The target is the ribonuclease P protein component from Opitutae bacterium.

Target sequence: MKHASPSLKLANQCFPQDSRLRKSYEFLAVRKNGRSLKTNLFWLQLMKDPESDWPAKIGIIASRRFGGAVARNRAKRRMREVFRRNKSLFPAGASMVVLPRRGMLKASFSSLENHFVDAVEKLSS

Starting nanobody, numbered sequentially along the chain like the target: QVQLQESGGGSVQAGGSLTLSCAASGYTENILIMGWFRQAPGKENEGVAAIIVSSGSTTYADSVKGRFTISRDNAKDTVYLRMNSLKPEDTAIYYCASLNLNDEREGLSSYWGQGTQVTVSS

Co-folded model of the target and the binder:
């Protein structure tokens, strides 16, 4: 019996009715080829579950190369706020992974918000 | 390229415990998340637990909360799943997975182990 690729089956994984925004293992179920966009503020990858109409989810991964613990926690807080304010604009069934980049440290909130919404729109179209 | 090797699977009676290990090798420098999935016979893969490397933050499926613990040994690039109070419903092939930022190629990729069988008998 050949070993079946586990990644093919993970896109059909059943999710509870509750939001999955905090369950980081869901992002391990990334199929290859997610659409991505890199800006000075962040790297964004967007993956869609073709059978899901559940609300969009976001995971924020701030690496040590981005900054120290205070900077990483601030980046997560800012991205959660951007996500919260713009939930209605995000496509259903989307899972988004954001890796903050150093430009985010100096960006105003409005600039961060505008760049993120534009990036999601580009990756969704 | 990352390779993942699971170990620690086996058979145990209900109520027992097992600890699974997953050793990562190859280019492990940019691993962002490591975690475990399982597939029971005739069922879809489901997420079990994950740990975010940079913060140590963990998450669990509702079905295993309070019974399973994921941990990571940074020095060995190894993640563990300690499974207590095992039930027959936990019988599955358990897969280790990692999410990596591929170097300067600007992409996230996931890598999977070949799986280790866990069988819980009544």
């Amino acid at each position: 019996m050949k070993h079946a690729s586990p990644s093919l089956k993970l896109a059909n994984q059943c999710f509870p009715q509750d939001s999955r925004l905090r369950k980081s293992y869901e992002f391990l179920a990334v199929r290859k080829n997610g659409r991505s966009l890199k800006t000075n503020l962040f790297w964004l990858q967007l993956m869609k579950d073709p059978e899901s109409d559940w609300p969009a989810k976001i995971g924020i991964i701030a690496s040590r190369r981005f900054g120290g613990a205070v900077a990483r926690n601030r980046a997560k807080r800012r991205m959660r706020e951007v996500f919260r304010r713009n939930k209605s604009l995000f496509p259903a069934g989307a899972s988004m992974v954001v890796l903050p980049r150093r430009g985010m440290l100096k960006a105003s909130f409005s600039s961060l918000e505008n760049h993120f919404v534009d990036a999601v729109e580009k990756l969704s179209s | 390229q990352v390779q993942l090797q699971e170990s620690g699977g086996g058979s145990v009676q209900a109520g027992g415990s097992l600890t699974l290990s997953c050793a990562a090798s190859g280019y492990t420098e940019n691993i962002l998340i490591m975690g475990w999935f399982r597939q029971a016979p005739g069922k879809e893969n489901e997420g079990v637990a994950a740990i975010i490397v940079s913060s140590g933050s963990t998450t669990y499926a509702d079905s295993v909360k309070g019974r399973f613990t994921i941990s990571r040994d940074n020095a060995k690039d190894t993640v563990y799943l300690r499974m207590n109070s095992l039930k027959p419903e936990d019988t599955a092939i358990y897969y280790c997975a990692s999410l990596n930022l591929n170097d300067e190629r600007e992409g996230l990729s996931s890598y999977w182990g070949q799986g280790t069988q866990v069988t819980v008998s009544s």

Every structure and binding outcome here comes from computational prediction, not measurement.

Round 1 pairs Ser54Thr in CDR2 with Ser98Arg in CDR3. Engagement with the target likely fades, and the starting design remains the incumbent. Ser54 hydrogen-bonds to the backbone of target Ala62, while Ser98 only grazes target Leu28. Threonine adds a branch and arginine a long, charged chain, but the variant has no reliable pose to show which matters.

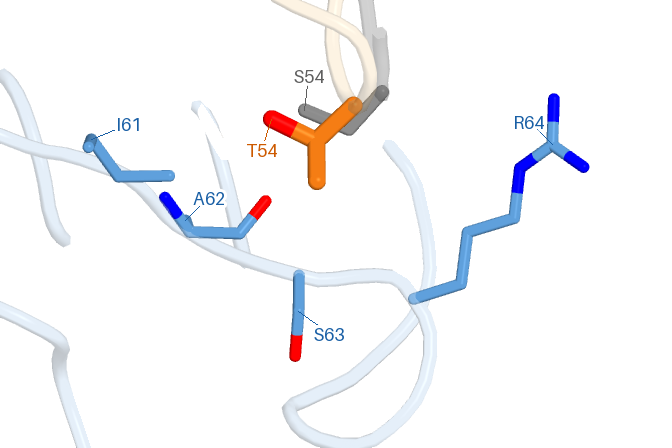
Ser54Thr overlaid on the incumbent's pose near target Ile61, Ala62, Ser63 and Arg64, with the old side chain gray, the new one orange and target residues blue. Throughout, dashed lines are the polar contacts of just the one model drawn; the text follows the consensus of the predictions, so the two can differ.

Round 2 combines Glu29Asp and Ile33Ser in CDR1 with Leu99Ile and Leu108Tyr in CDR3. In the modelled complex, this variant binds less favorably than the incumbent, with no dependable placement. Glu29 forms a salt bridge with target Arg65, Ile33 packs against target Ser24, Leu28 and Ile61, and Leu108 against target Gln45, Val97 and Leu99. Binder Leu99 makes only light contact. A shorter acid, lost hydrophobic surface or altered CDR3 shape could each contribute.

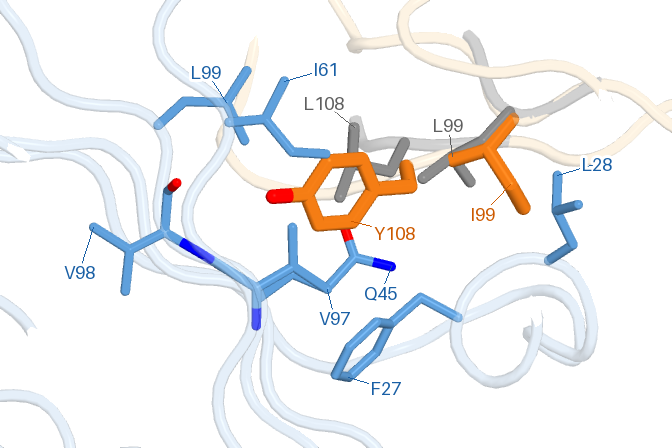
Leu108Tyr and Leu99Ile overlaid on the incumbent's pose, with target Phe27, Leu28, Gln45, Ile61, Val97 and Leu99.

In round 3, Ile33Tyr with Glu106Tyr in CDR3 produces looser predicted binding than the incumbent. No convincing pose emerges. An aromatic ring may crowd the space Ile33 fills beside target Ser24 and Leu28, but Glu106, which brushes target Trp43, loses its charge at the same time.

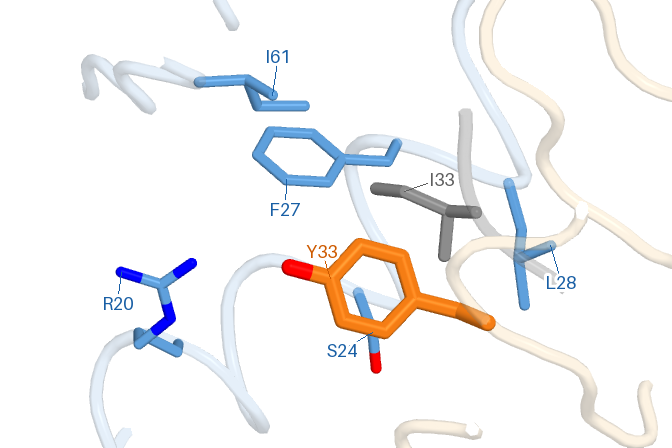
Ile33Tyr with target Arg20, Ser24, Phe27, Leu28 and Ile61.

Round 4 applies Leu32Ile and Ile33Leu in CDR1, Ala50Gly in CDR2 and Arg105Gln in CDR3. Together they yield a tighter predicted binder, which becomes the incumbent. The pose shifts. Position 32 stays against target Ile61, while Leu33 trades that residue for target Phe27, keeping Ser24 and Leu28. Gly50 only skims target Ser24 and Tyr25, where alanine packed. Gln105 lightly meets target Arg101, whereas arginine had no steady partner.

Elsewhere, binder Ala61 gains a backbone hydrogen bond to target Tyr25, and binder Leu99 settles against target Leu28 and Arg31. Leu108 gives up its hydrogen bond to target Gln45 and its packing on Val97. Removing a methyl group and a positive charge may ease the approach to this basic target, though no single substitution can take the credit.

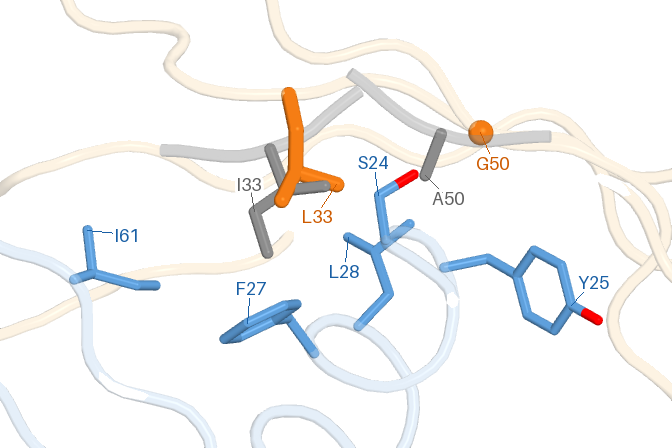
Ile33Leu and Ala50Gly with target Ser24, Tyr25, Phe27, Leu28 and Ile61.

Round 5 evaluates Ile32Arg, which helps predicted binding and is carried forward. Isoleucine packs against target Ile61, whereas arginine scarcely reaches it. The contacts do not explain the gain, but they suggest that hydrophobic packing here is dispensable.

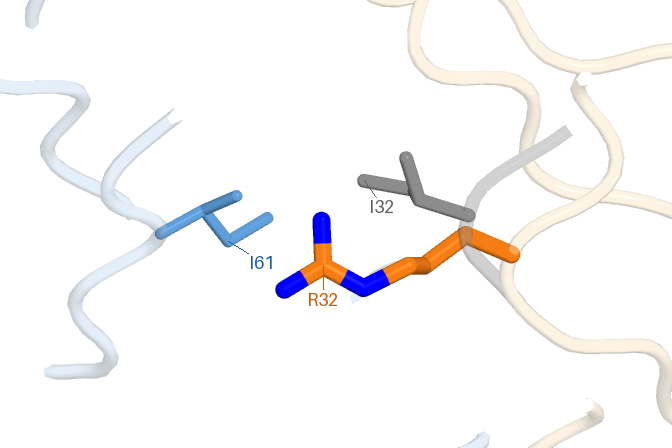
Ile32Arg beside target Ile61.

Round 6 makes Leu33Ile, restoring the starting residue. Engagement likely intensifies, and this variant becomes the incumbent. Ile33 keeps target Ser24 and Phe27 but no longer packs on Leu28. Meanwhile Gly50 gains a backbone hydrogen bond to target Ser24, and Glu106 comes to rest against target Arg101. Branching nearer the backbone may seat the neighboring parts of the binder better.

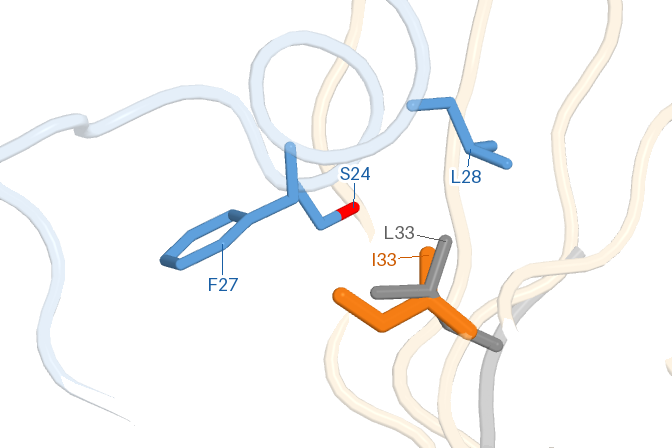
Leu33Ile with target Ser24, Phe27 and Leu28.

Round 7 introduces Ser98Asp. In the modelled complex, the variant binds far less favorably than the incumbent and has no trustworthy pose. Ser98 lies at the edge of contact with target Leu28. A charge may be poorly accommodated near this hydrophobic patch, which would also fit the arginine in round 1.

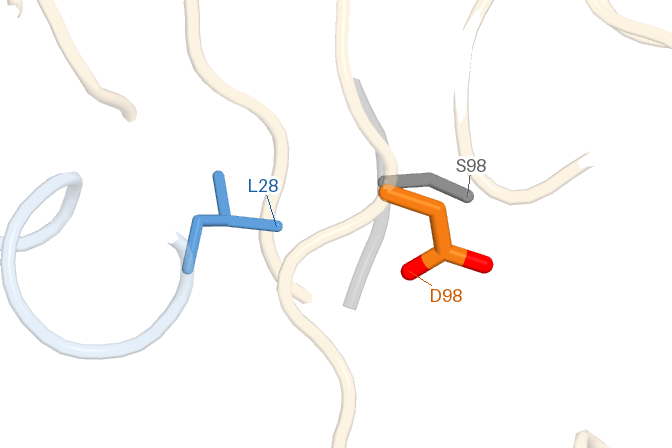
Ser98Asp overlaid on the incumbent's pose beside target Leu28.

In round 8, Leu99Tyr with Gly107Ser, both in CDR3, produces much looser predicted binding than the incumbent. Tyr99 retains leucine's packing on target Phe27, Leu28 and Arg31 and adds Ile61. Ser107 still grazes target Trp43 but loses glycine's light contact with target Leu99. Binder Leu108 leaves target Ile61 for Trp43, and Glu106 loses its packing on target Arg101. The larger ring may displace the rest of the loop, although the serine's part is unresolved.

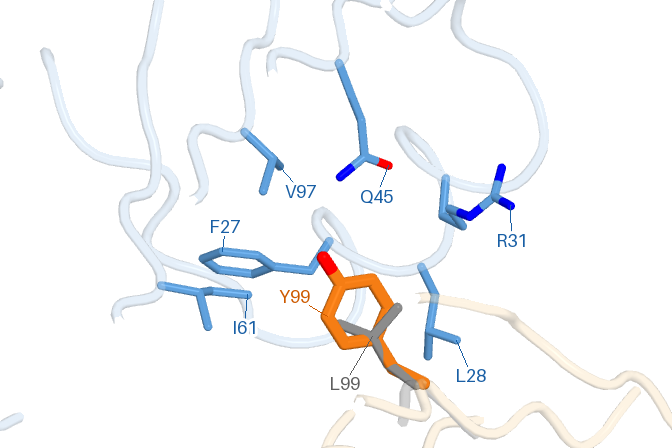
Leu99Tyr with target Phe27, Leu28, Arg31, Gln45, Ile61 and Val97.

Round 9 applies Gly50Lys, which yields a much looser predicted binder with no reliable pose. Gly50 approaches target Ser24 closely enough for a backbone hydrogen bond, probably leaving little room for lysine's long side chain.

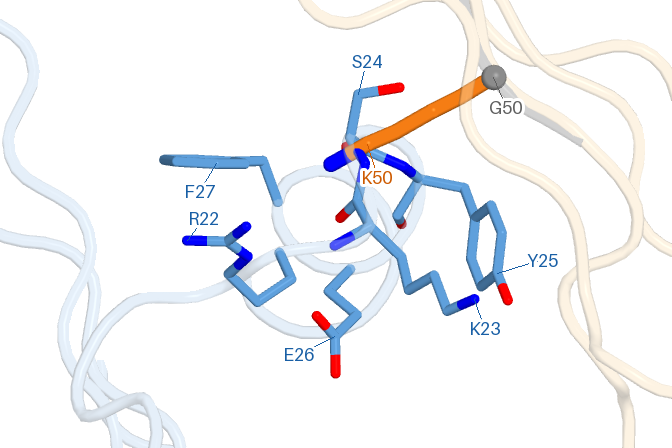
Gly50Lys overlaid on the incumbent's pose, with target Arg22 through Phe27.

Round 10 evaluates Leu99Gln, which greatly hurts predicted binding. The complex no longer has a convincing arrangement. Binder Leu99 packs against target Phe27, Leu28 and Arg31, whose rings and hydrocarbon segments suit an oily side chain. Glutamine is similar in size, but its amide probably lacks hydrogen-bonding partners there.

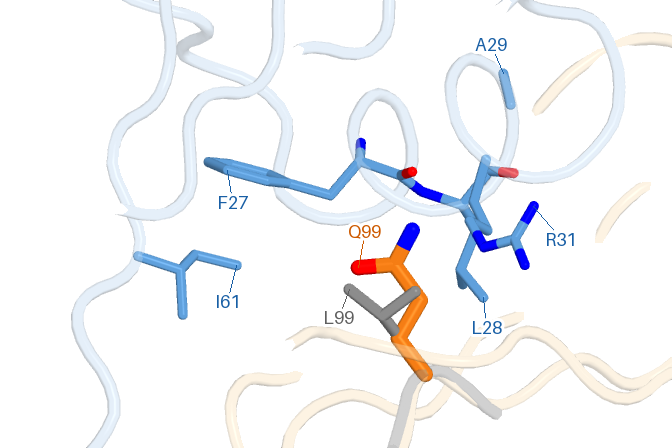
Leu99Gln overlaid on the incumbent's pose, with target Phe27, Leu28, Ala29, Arg31 and Ile61.

Round 11 makes Gly50Met. Engagement likely fades sharply, and the placement becomes uncertain. Methionine is flexible and uncharged, yet fares poorly like lysine. This points to bulk as the obstacle where Gly50 bonds to target Ser24.

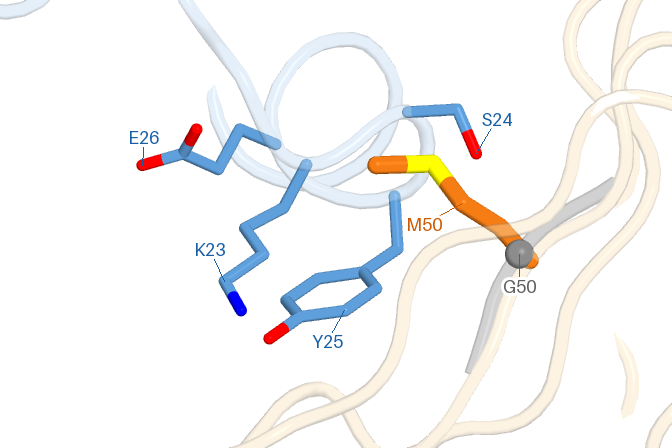
Gly50Met overlaid on the incumbent's pose, with target Lys23, Ser24, Tyr25 and Glu26.

Round 12 combines Gly35Ser in CDR1 with Leu101Tyr, Gly107Lys and Leu108Asn in CDR3. The modelled variant binds far less favorably than the incumbent, without a dependable pose. Gly35 skims target Leu28, Leu101 packs on target Ser63, and Gly107 brushes target Trp43 and Leu99. Leu108 covers target Ile61 and Leu99 while its backbone bonds to target Arg31. Replacing that leucine with a polar amide is a plausible cost, but the four effects cannot be separated.

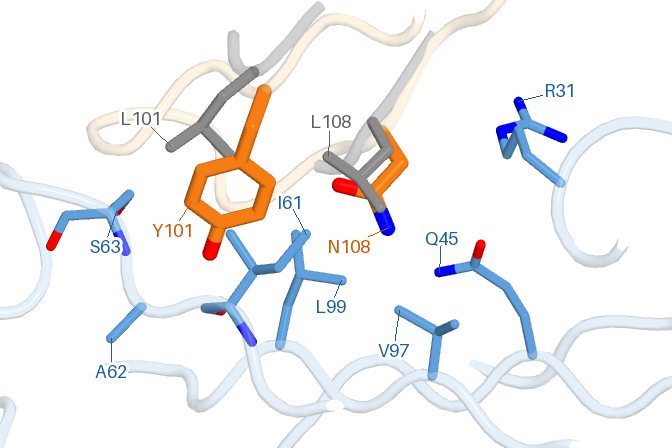
Leu108Asn and Leu101Tyr overlaid on the incumbent's pose, with target Arg31, Gln45, Ile61, Ser63, Val97 and Leu99.

In round 13, Gly50Glu produces much looser predicted binding than the incumbent, again with no credible pose. Positive, neutral and negative side chains have now all done badly here, strengthening the inference that the backbone bond to target Ser24 needs a very small residue.

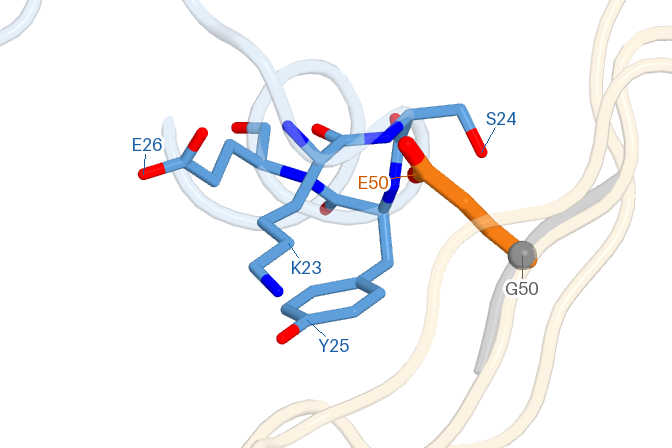
Gly50Glu overlaid on the incumbent's pose, with target Lys23, Ser24, Tyr25 and Glu26.

Round 14 applies Ala97Met at the base of CDR3, yielding a much looser predicted binder whose position is uncertain. Alanine's methyl group already packs against target Leu28, so a longer side chain probably overfills the space despite being hydrophobic.

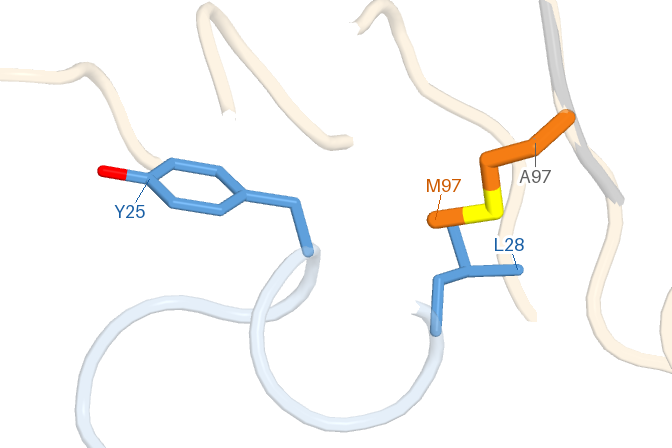
Ala97Met overlaid on the incumbent's pose, with target Tyr25 and Leu28.

Round 15 evaluates Ile33Val, which greatly hurts predicted binding and leaves no reliable pose. Valine keeps isoleucine's branching but is one carbon shorter, and may fall short of target Ser24 and Phe27. With leucine workable and isoleucine preferred, the site appears sensitive to both size and shape.

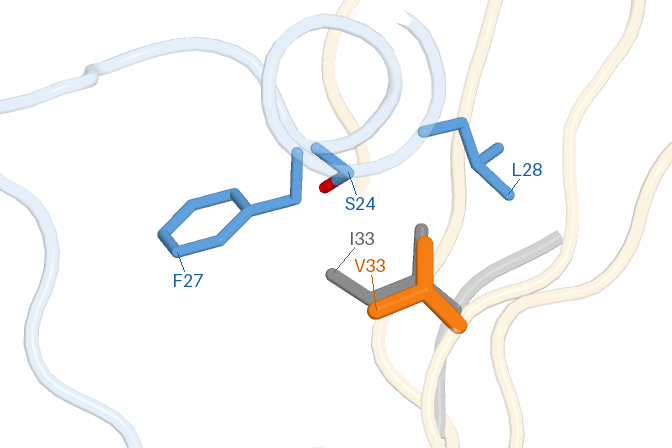
Ile33Val with target Ser24, Phe27 and Leu28.

Round 16 makes Asp103Pro in CDR3. Engagement likely fades sharply. Asp103 only grazes target Ser63 and Arg65, while proline packs on Arg65 and forms a backbone hydrogen bond to it. These added contacts do not account for the result. Losing a negative charge near the arginine, or constraining the loop, may outweigh them.

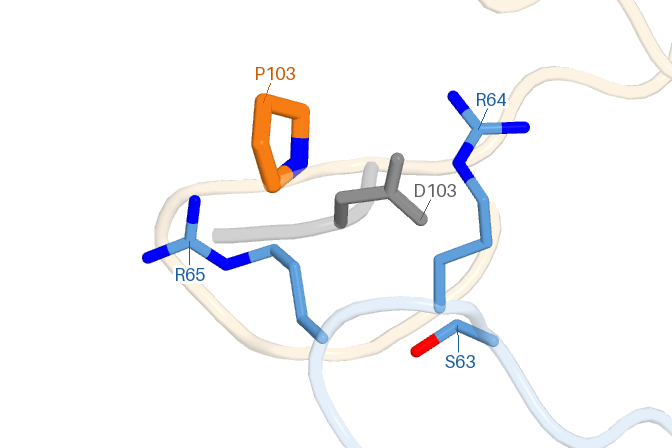
Asp103Pro with target Ser63, Arg64 and Arg65.

Round 17 pairs Leu101Gln with Gly107Thr in CDR3. In the modelled complex, the variant binds more favorably than the incumbent and replaces it. Gln101 preserves the packing on target Ser63 and adds a hydrogen bond, as suits an amide facing a hydroxyl-bearing residue. Thr107 packs against target Trp43, which glycine only brushed. Binder Glu106 gains packing on target Arg102, and binder Arg32 hydrogen-bonds to the backbone of target Ala62, though it also nears the like-charged Arg64. Either substitution, or both, may drive the gain.

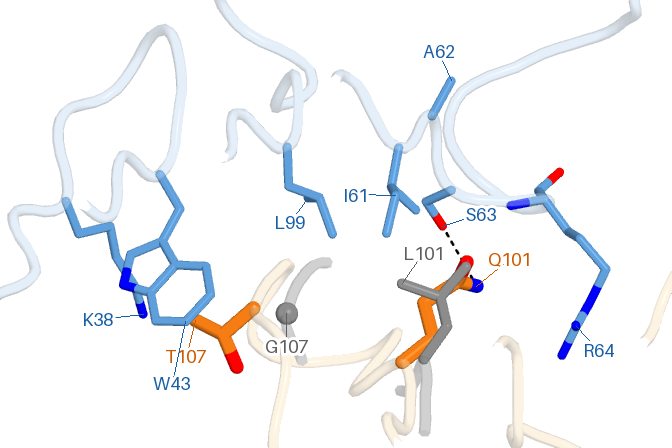
Leu101Gln and Gly107Thr with target Lys38, Trp43, Ile61, Ser63, Arg64 and Leu99.

In round 18, Ala97Lys with Glu106Ile produces much looser predicted binding than the incumbent. No convincing pose remains. Lysine puts bulk and charge where Ala97 meets target Leu28. Glu106 packs and forms salt bridges with target Arg101 and Arg102, and hydrogen-bonds to the Arg102 backbone. Isoleucine cannot supply those polar interactions, so both substitutions are plausible liabilities.

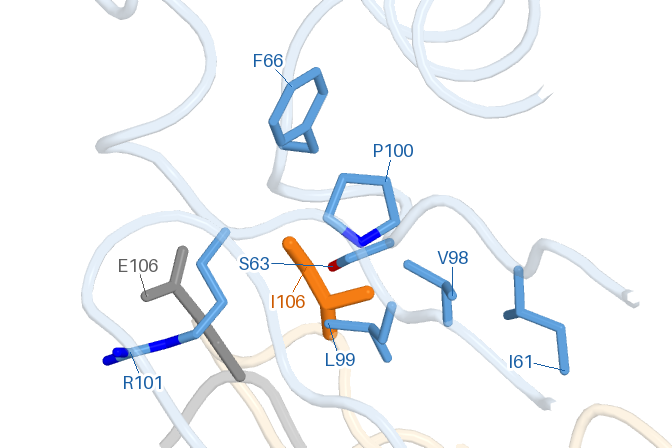
Glu106Ile overlaid on the incumbent's pose, with target Ile61, Ser63, Phe66, Leu99, Pro100 and Arg101.

The best design overall comes from round 17. It carries Leu32Arg, Ala50Gly, Leu101Gln, Arg105Gln and Gly107Thr relative to the start, and is predicted to bind far better, with a confidently modelled interface.

Final sequence: QVQLQESGGGSVQAGGSLTLSCAASGYTENIRIMGWFRQAPGKENEGVAGIIVSSGSTTYADSVKGRFTISRDNAKDTVYLRMNSLKPEDTAIYYCASLNQNDEQETLSSYWGQGTQVTVSS

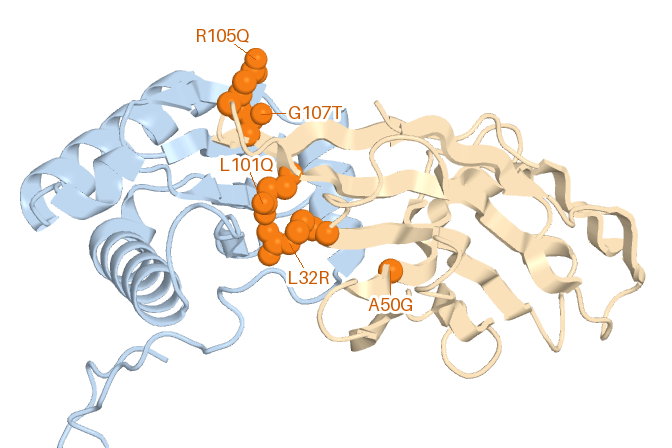
The final complex, with the target pale blue, the binder pale orange and side chains that differ from the start as orange spheres.

The predictions favor a close fit against the target helix carrying Ser24, Tyr25, Phe27 and Leu28. On the binder, that means isoleucine at 33, leucine at 99 and small residues at 50, 97 and 98, preferably glycine, alanine and serine respectively. Binder Phe37 adds packing, while Ile51, Thr59, Tyr60 and Ala61 hydrogen-bond along target Lys23 to Tyr25, and Asp62 pairs with Lys23. These supporting residues were never varied.

Beyond the helix, the models favor binder Leu108 over target Trp43, Ile61 and Leu99, and the combination of Thr107 against Trp43 with Gln101 bonding to target Ser63. Acidic residues appear to suit the target's arginines, with Asp103 near Arg65 and Glu106 against Arg101 and Arg102, although arginine is preferred to isoleucine at binder position 32. The predictions argue against long side chains at binder positions 50 and 97, charge at 98, valine at 33, glutamine at 99 and proline at 103. Additional contacts alone do not ensure better predicted binding.